Scientist: How does a binder cover exposed hydrophobic side chains when acidic residues lie all around them? That is the problem at this site on acyl carrier protein from Micromonospora, and the starting design is a 92-residue minibinder.

The target sequence is MDGQTRREGGAVLERERVAEIVLREVVKLIKEEGGEDGEVSLQSGLADSGLDSLAFAVLVTRLEQSMGFDPFLALEDEIFPRTVGELVEVYVGNQMESVPPHR

The starting binder is SLPPEERRRKVREAHRRLARKLPGFDDFAKFKVGRIFLPAEEGPVNEEDAEELFREFEEILEKVARHKGLSEEDVERHREAFKEFLRELLAL

The predicted pose of the binder on its target:
Amino acid sequence: MDGQTRREGGAVLERERVAEIVLREVVKLIKEEGGEDGEVSLQSGLADSGLDSLAFAVLVTRLEQSMGFDPFLALEDEIFPRTVGELVEVYVGNQMESVPPHR
Amino acid sequence: SLPPEERRRKVREAHRRLARKLPGFDDFAKFKVGRIFLPAEEGPVNEEDAEELFREFEEILEKVARHKGLSEEDVERHREAFKEFLRELLAL
């Protein structure tokens, strides 16, 4: 489907905007799971916040919808983000090397 | 047909039952499995959908088996657990 090519060098979300989006979606998901969301920050552990691997899959799918790309499509194995801040860095670091949308 | 929120809840409950039966899968592998079936939260799964989901699961399982050195017996147990999960989805 997406055979269009765009220059990626000019349309990047600022780190603060990415962090805002990620934090918003994390808080929403914790509330859906019945958890307490009062002190979620970039330093919060994803597992410590009660987000198991399924919840994380939901989170990433929602972030893909918000940000327009899926940085986890290309990840093969080793670095699974442990904190909200690490998750933000995954998105920030992959904007310039966009991966094709997940099918 | 189920209300959207009820379908989502039932699909997630079924997935959590499946996850307890995939001891060879680490969190990243379980995350990948979660990603392939999330469309089932949006509407009924028919037989053709289930066949596609099974193929996608087989690809993930093959990589896990190779990486973790799973026995053929363990691979078959994981395969059967996923088939049970698919039967649950088909019943929704």

Colleague: The structures are all models, so every effect on binding is a prediction, not a measurement. At the start, binder helix 1 offers R12 and R16 to target carboxylates, with H15 against target L54. Helix 2 lays F28, F31, F37 and L38 on the target, while its R35 reaches more acidic residues.

Scientist: The first trial is D26→S, in a binder loop. What happens?

Colleague: It is inferior by the score. D26 has no steady target contact, yet the serine variant cannot be placed on the target with confidence. The contacts don't explain the loss, and the starting design remains the current lead.

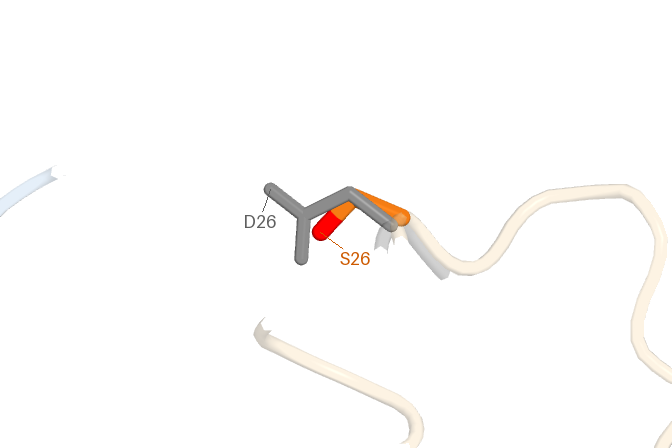
Binder edit D26→S, with no target residue near enough to draw; close-ups show old side chains in gray, new ones in orange and target residues in blue. Each close-up shows one of several predicted models, with close polar atoms joined by dashes; the discussion ignores those that don't recur across predictions.

Scientist: What about F31→H, in helix 2?

Colleague: By the score it is far inferior. F31 nestles among target F56, A57, V60, F72 and F80, whereas the histidine variant has no reliable pose. Histidine keeps a ring, but is probably too polar for this hydrophobic patch.

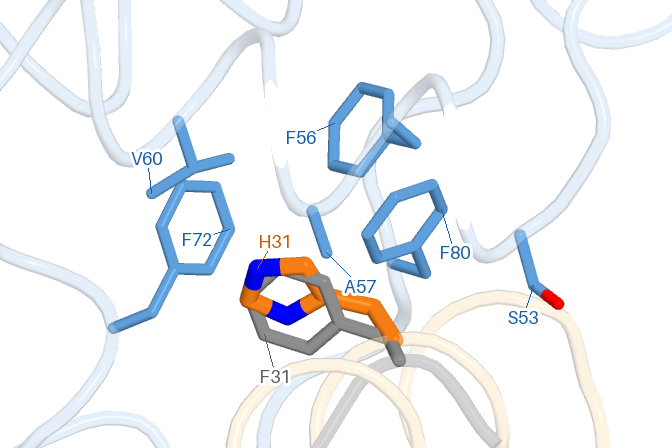
Binder edit F31→H, with target F56, A57, V60, F72 and F80.

Scientist: And R12→I, R16→N and R35→N together?

Colleague: That variant is far inferior by the score. In the current lead, R12 forms salt bridges with target E32 and E33, R16 with E33 and D52, and R35 with E64 and D70. With neutral replacements, the binder's placement becomes uncertain. Lost charge pairing is a likely cause, though no single edit can be blamed.

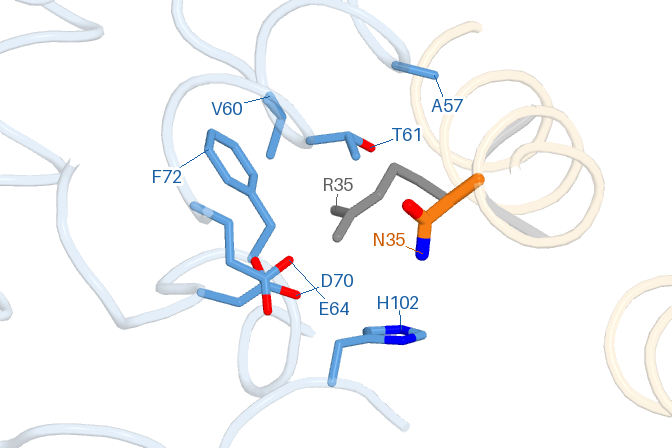
Binder edit R35→N, laid onto the earlier design's pose, with target T61, E64 and D70.

Scientist: How does E41→L, in helix 2, fare?

Colleague: It is about level by the score, so it is not kept. E41 has no steady partner, while leucine rests on target L54. Binder H15 gains a hydrogen bond to target S53, but R12 leaves target L54 and R35 loses its hydrogen bond to target T61. The gains and losses may cancel.

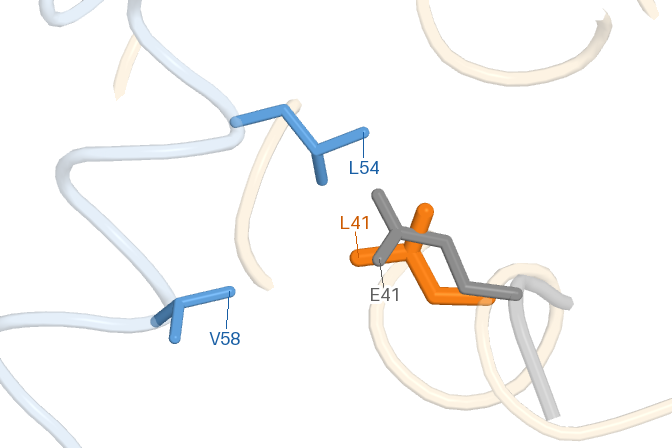
Binder edit E41→L, with the old binder laid onto the new pose beside target L54 and V58.

Scientist: What does F31→D do?

Colleague: The result is far inferior by the score. The ring that sits against target F56, F72 and F80 is gone, and no dependable pose emerges. Burying a carboxylate there would be costly, so, as with histidine, polarity seems a poor match.

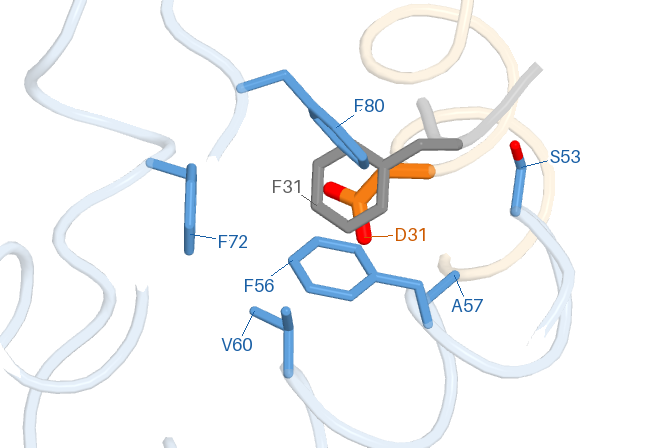
Binder edit F31→D, with target F56, A57, V60, F72 and F80.

Scientist: And L38→Y, also in helix 2?

Colleague: It is superior by the score and becomes the current lead. Leucine touches target A57 and V58, while tyrosine lies against V58 and T61. The longer side chain reaches further along the target helix, which may help in this design.

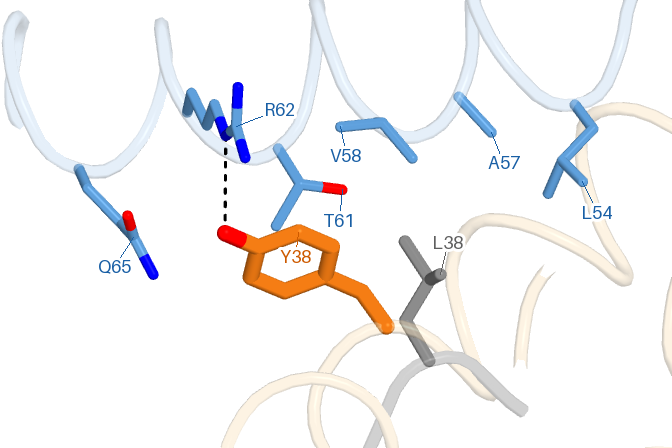
Binder edit L38→Y, with target A57, V58 and T61.

Scientist: With Y38 in place, what comes of D26→S?

Colleague: It proves inferior by the score, and D26 stays. The aspartate now lies near target E78, a like charge, while serine makes no lasting contact. Binder R8 also gains a salt bridge to target E32. Both changes look favorable, so the contacts don't account for the result.

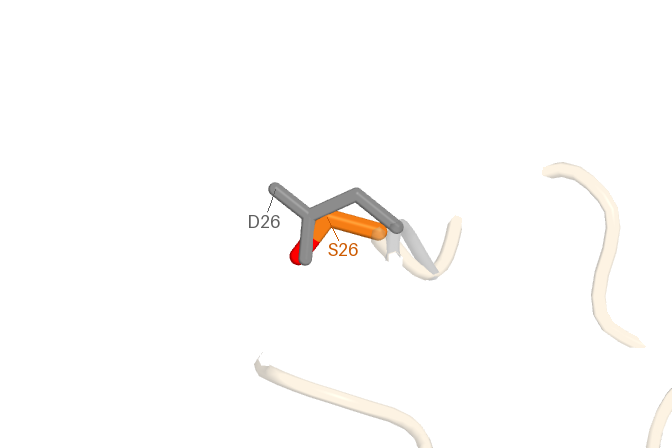
Binder edit D26→S, with no target residue close enough to show.

Scientist: Suppose the edits are R12→K, H15→N and R35→E?

Colleague: Together they are far inferior by the score, and the pose is uncertain. In the current lead, R12 pairs with target E32 and E33, H15 touches target L54, and R35 pairs with target E64 and D70. Lysine keeps its position's charge, but glutamate would face acidic partners. Repulsion is plausible, though this trial cannot separate the edits.

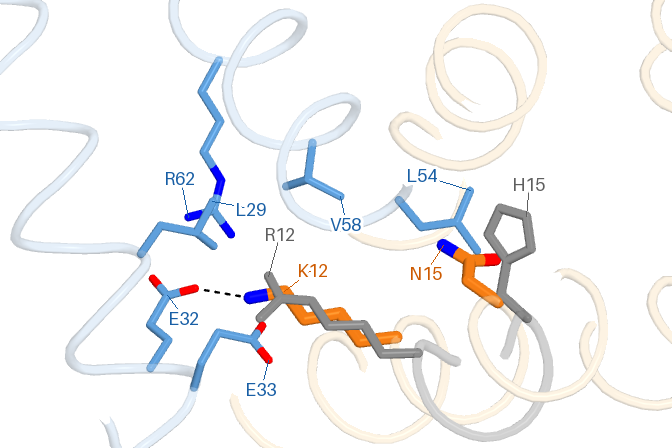
Binder edits R12→K and H15→N, with target E32, E33, L54 and V58.

Scientist: What about F37→V, in helix 2?

Colleague: That edit is superior by the score and joins Y38 in the current lead. F37 touches target L54 in the starting design, but with Y38 present neither it nor valine holds a steady contact. Binder R8 gains a salt bridge to target E32. The benefit may be indirect, since contacts at position 37 don't explain it.

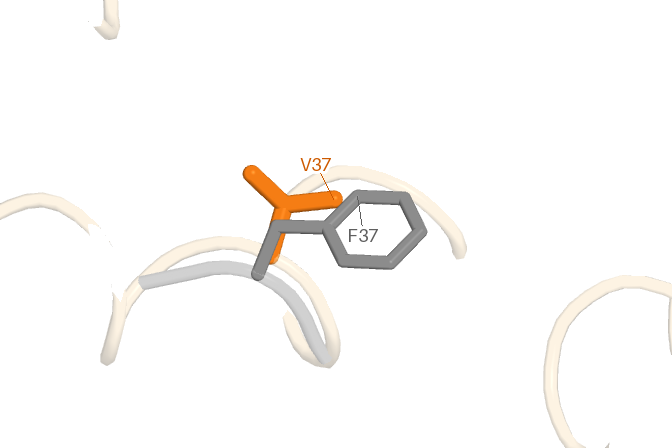
Binder edit F37→V, with no target residue within drawing distance.

Scientist: How does R35→Y do on its own?

Colleague: It comes out far inferior by the score. Arginine lies against target A57, hydrogen-bonds to T61 and forms salt bridges with E64 and D70. The tyrosine variant has no trustworthy placement. This isolated edit suggests that the site needs a flexible, positive side chain, which a neutral ring cannot replace.

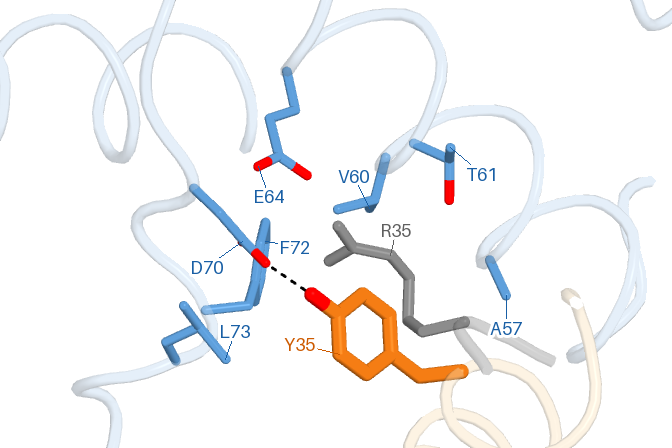
Binder edit R35→Y, with target A57, T61, E64 and D70.

Scientist: And D26→S, Y38→L and E41→L in one trial?

Colleague: The combination is superior by the score and becomes the current lead. S26 grazes target D77, and L38 returns to target A57 and V58. Where E41 only brushes target V58, L41 settles on L54. Binder V37 also meets L54 and H15 hydrogen-bonds to target S53, although R8 and R12 lose their salt bridges to target E32.

Fuller coverage of L54 may be the reason, but no edit earns the credit alone. Earlier trials favor none of these substitutions singly, so their value seems to depend on their neighbors.

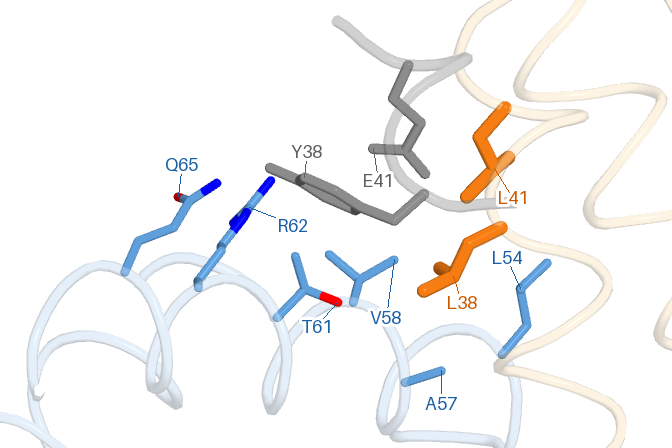
Binder edits Y38→L and E41→L, with target L54, A57, V58 and T61.

Scientist: What happens with H15→F, G34→L and L41→P?

Colleague: By the score, that set is far inferior, and it yields no convincing pose. Phenylalanine cannot make H15's hydrogen bond to target S53. G34 skims target S53, L54 and A57, so leucine may not fit. Proline replaces a side chain resting on L54 and may distort helix 2. Any of these could contribute.

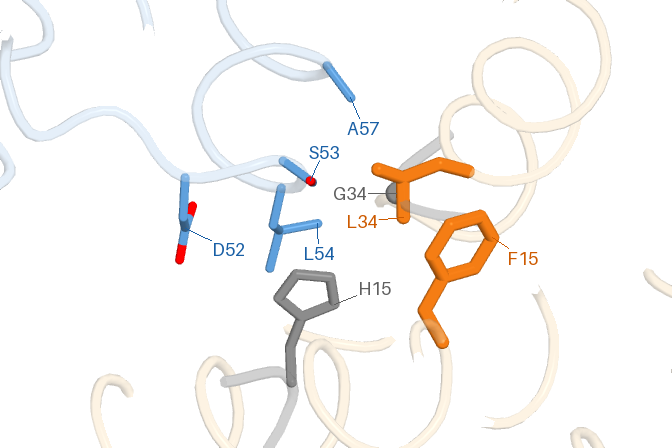
Binder edits G34→L and H15→F, with target D52, S53, L54 and A57.

Scientist: And H15→Y alone, in helix 1?

Colleague: The score is essentially unchanged, so H15 stays. Both side chains hydrogen-bond to target S53 and lie against S53 and L54. Either ring, with its polar group, appears able to do this job.

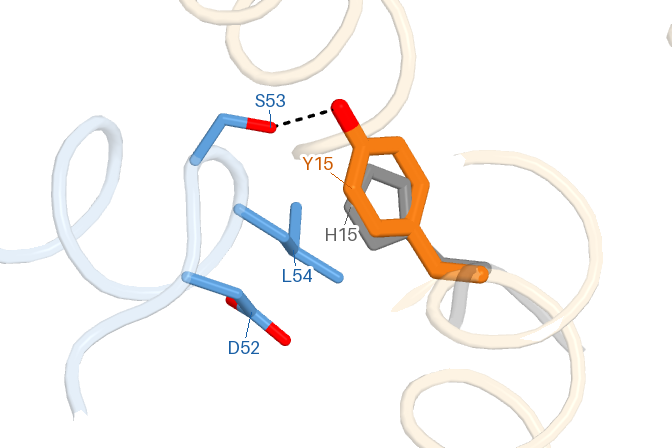
Binder edit H15→Y, with target D52, S53 and L54.

Scientist: What about H15→M, R16→E and S26→N?

Colleague: They are inferior by the score and are dropped. Methionine keeps the contact with target L54 but loses the hydrogen bond to S53. At position 16, a salt bridge to target D52 gives way to neighboring negative charges. N26, like serine, just brushes target D77. The helix 1 edits look the likelier causes, but neither is isolated.

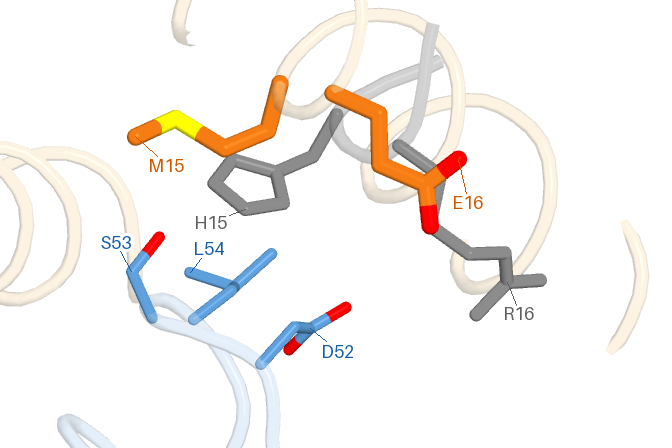
Binder edits H15→M and R16→E, with target D52, S53 and L54.

Scientist: How does F28→Y, in helix 2, compare?

Colleague: It roughly ties by the score, and F28 is retained. Phenylalanine lies against target L75, E76, D77 and F80. Tyrosine keeps D77 and F80 and hydrogen-bonds to the L75 backbone, perhaps an even trade of packing for a polar bond.

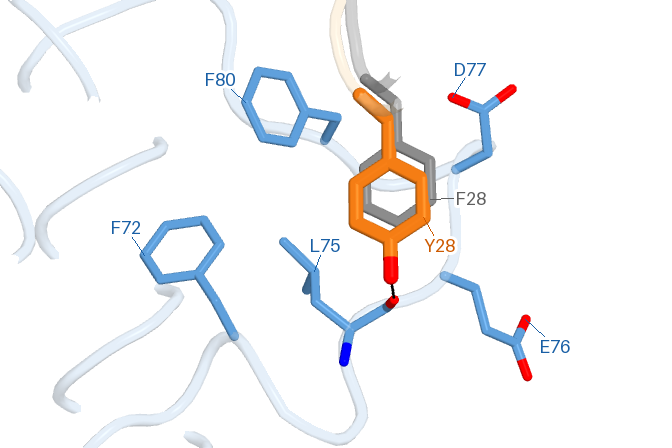
Binder edit F28→Y, with target L75, E76, D77 and F80.

Scientist: And L41→V?

Colleague: Valine is inferior by the score, so leucine stays. Both touch target L54, but with valine, binder V37 loses L54 and L38 loses target A57, while R35 picks up A57. A shorter, beta-branched side chain may loosen the packing along this helix.

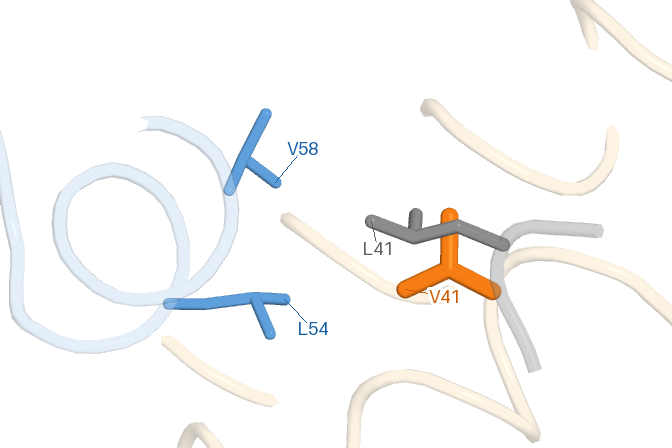
Binder edit L41→V, with target L54 and V58.

Scientist: Which design is best overall?

Colleague: The one carrying D26→S, F37→V and E41→L, with position 38 back to leucine. It is far superior to the start by the score, and its interface is predicted with confidence.

Its sequence is SLPPEERRRKVREAHRRLARKLPGFSDFAKFKVGRIVLPALEGPVNEEDAEELFREFEEILEKVARHKGLSEEDVERHREAFKEFLRELLAL

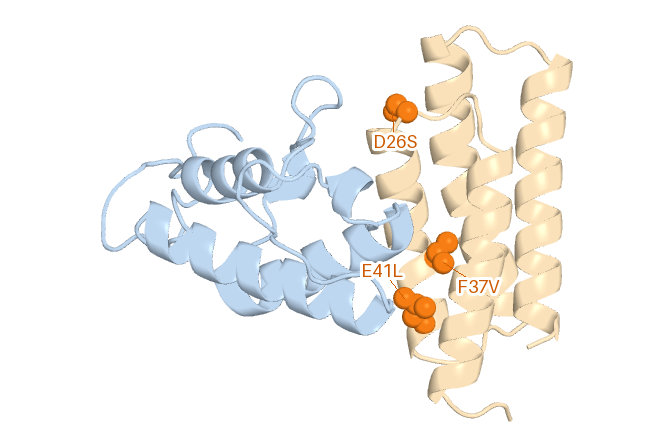
The whole final complex, with the target in pale blue, the binder in pale orange and side chains that differ from the start as orange spheres.

Scientist: So what does this target want from a binder?

Colleague: The predictions favor a hydrophobic center flanked by positive charges. The clearest cases are binder F31, against target F56, A57, V60, F72 and F80, and binder R35, paired with target D70. Binder R12 and R16 pair with target E33 and D52, though they are only edited in groups.

Around target L54, A57 and V58, the favored binder combination is V37, L38 and L41. Binder position 15 accepts histidine or tyrosine to hydrogen-bond with target S53, and position 28 accepts phenylalanine or tyrosine beside target F80.

The predictions disfavor polar residues at binder position 31, tyrosine at 35 and valine at 41. Less certainly, they argue against acids facing the target's carboxylates, bulk at 34 and proline in helix 2.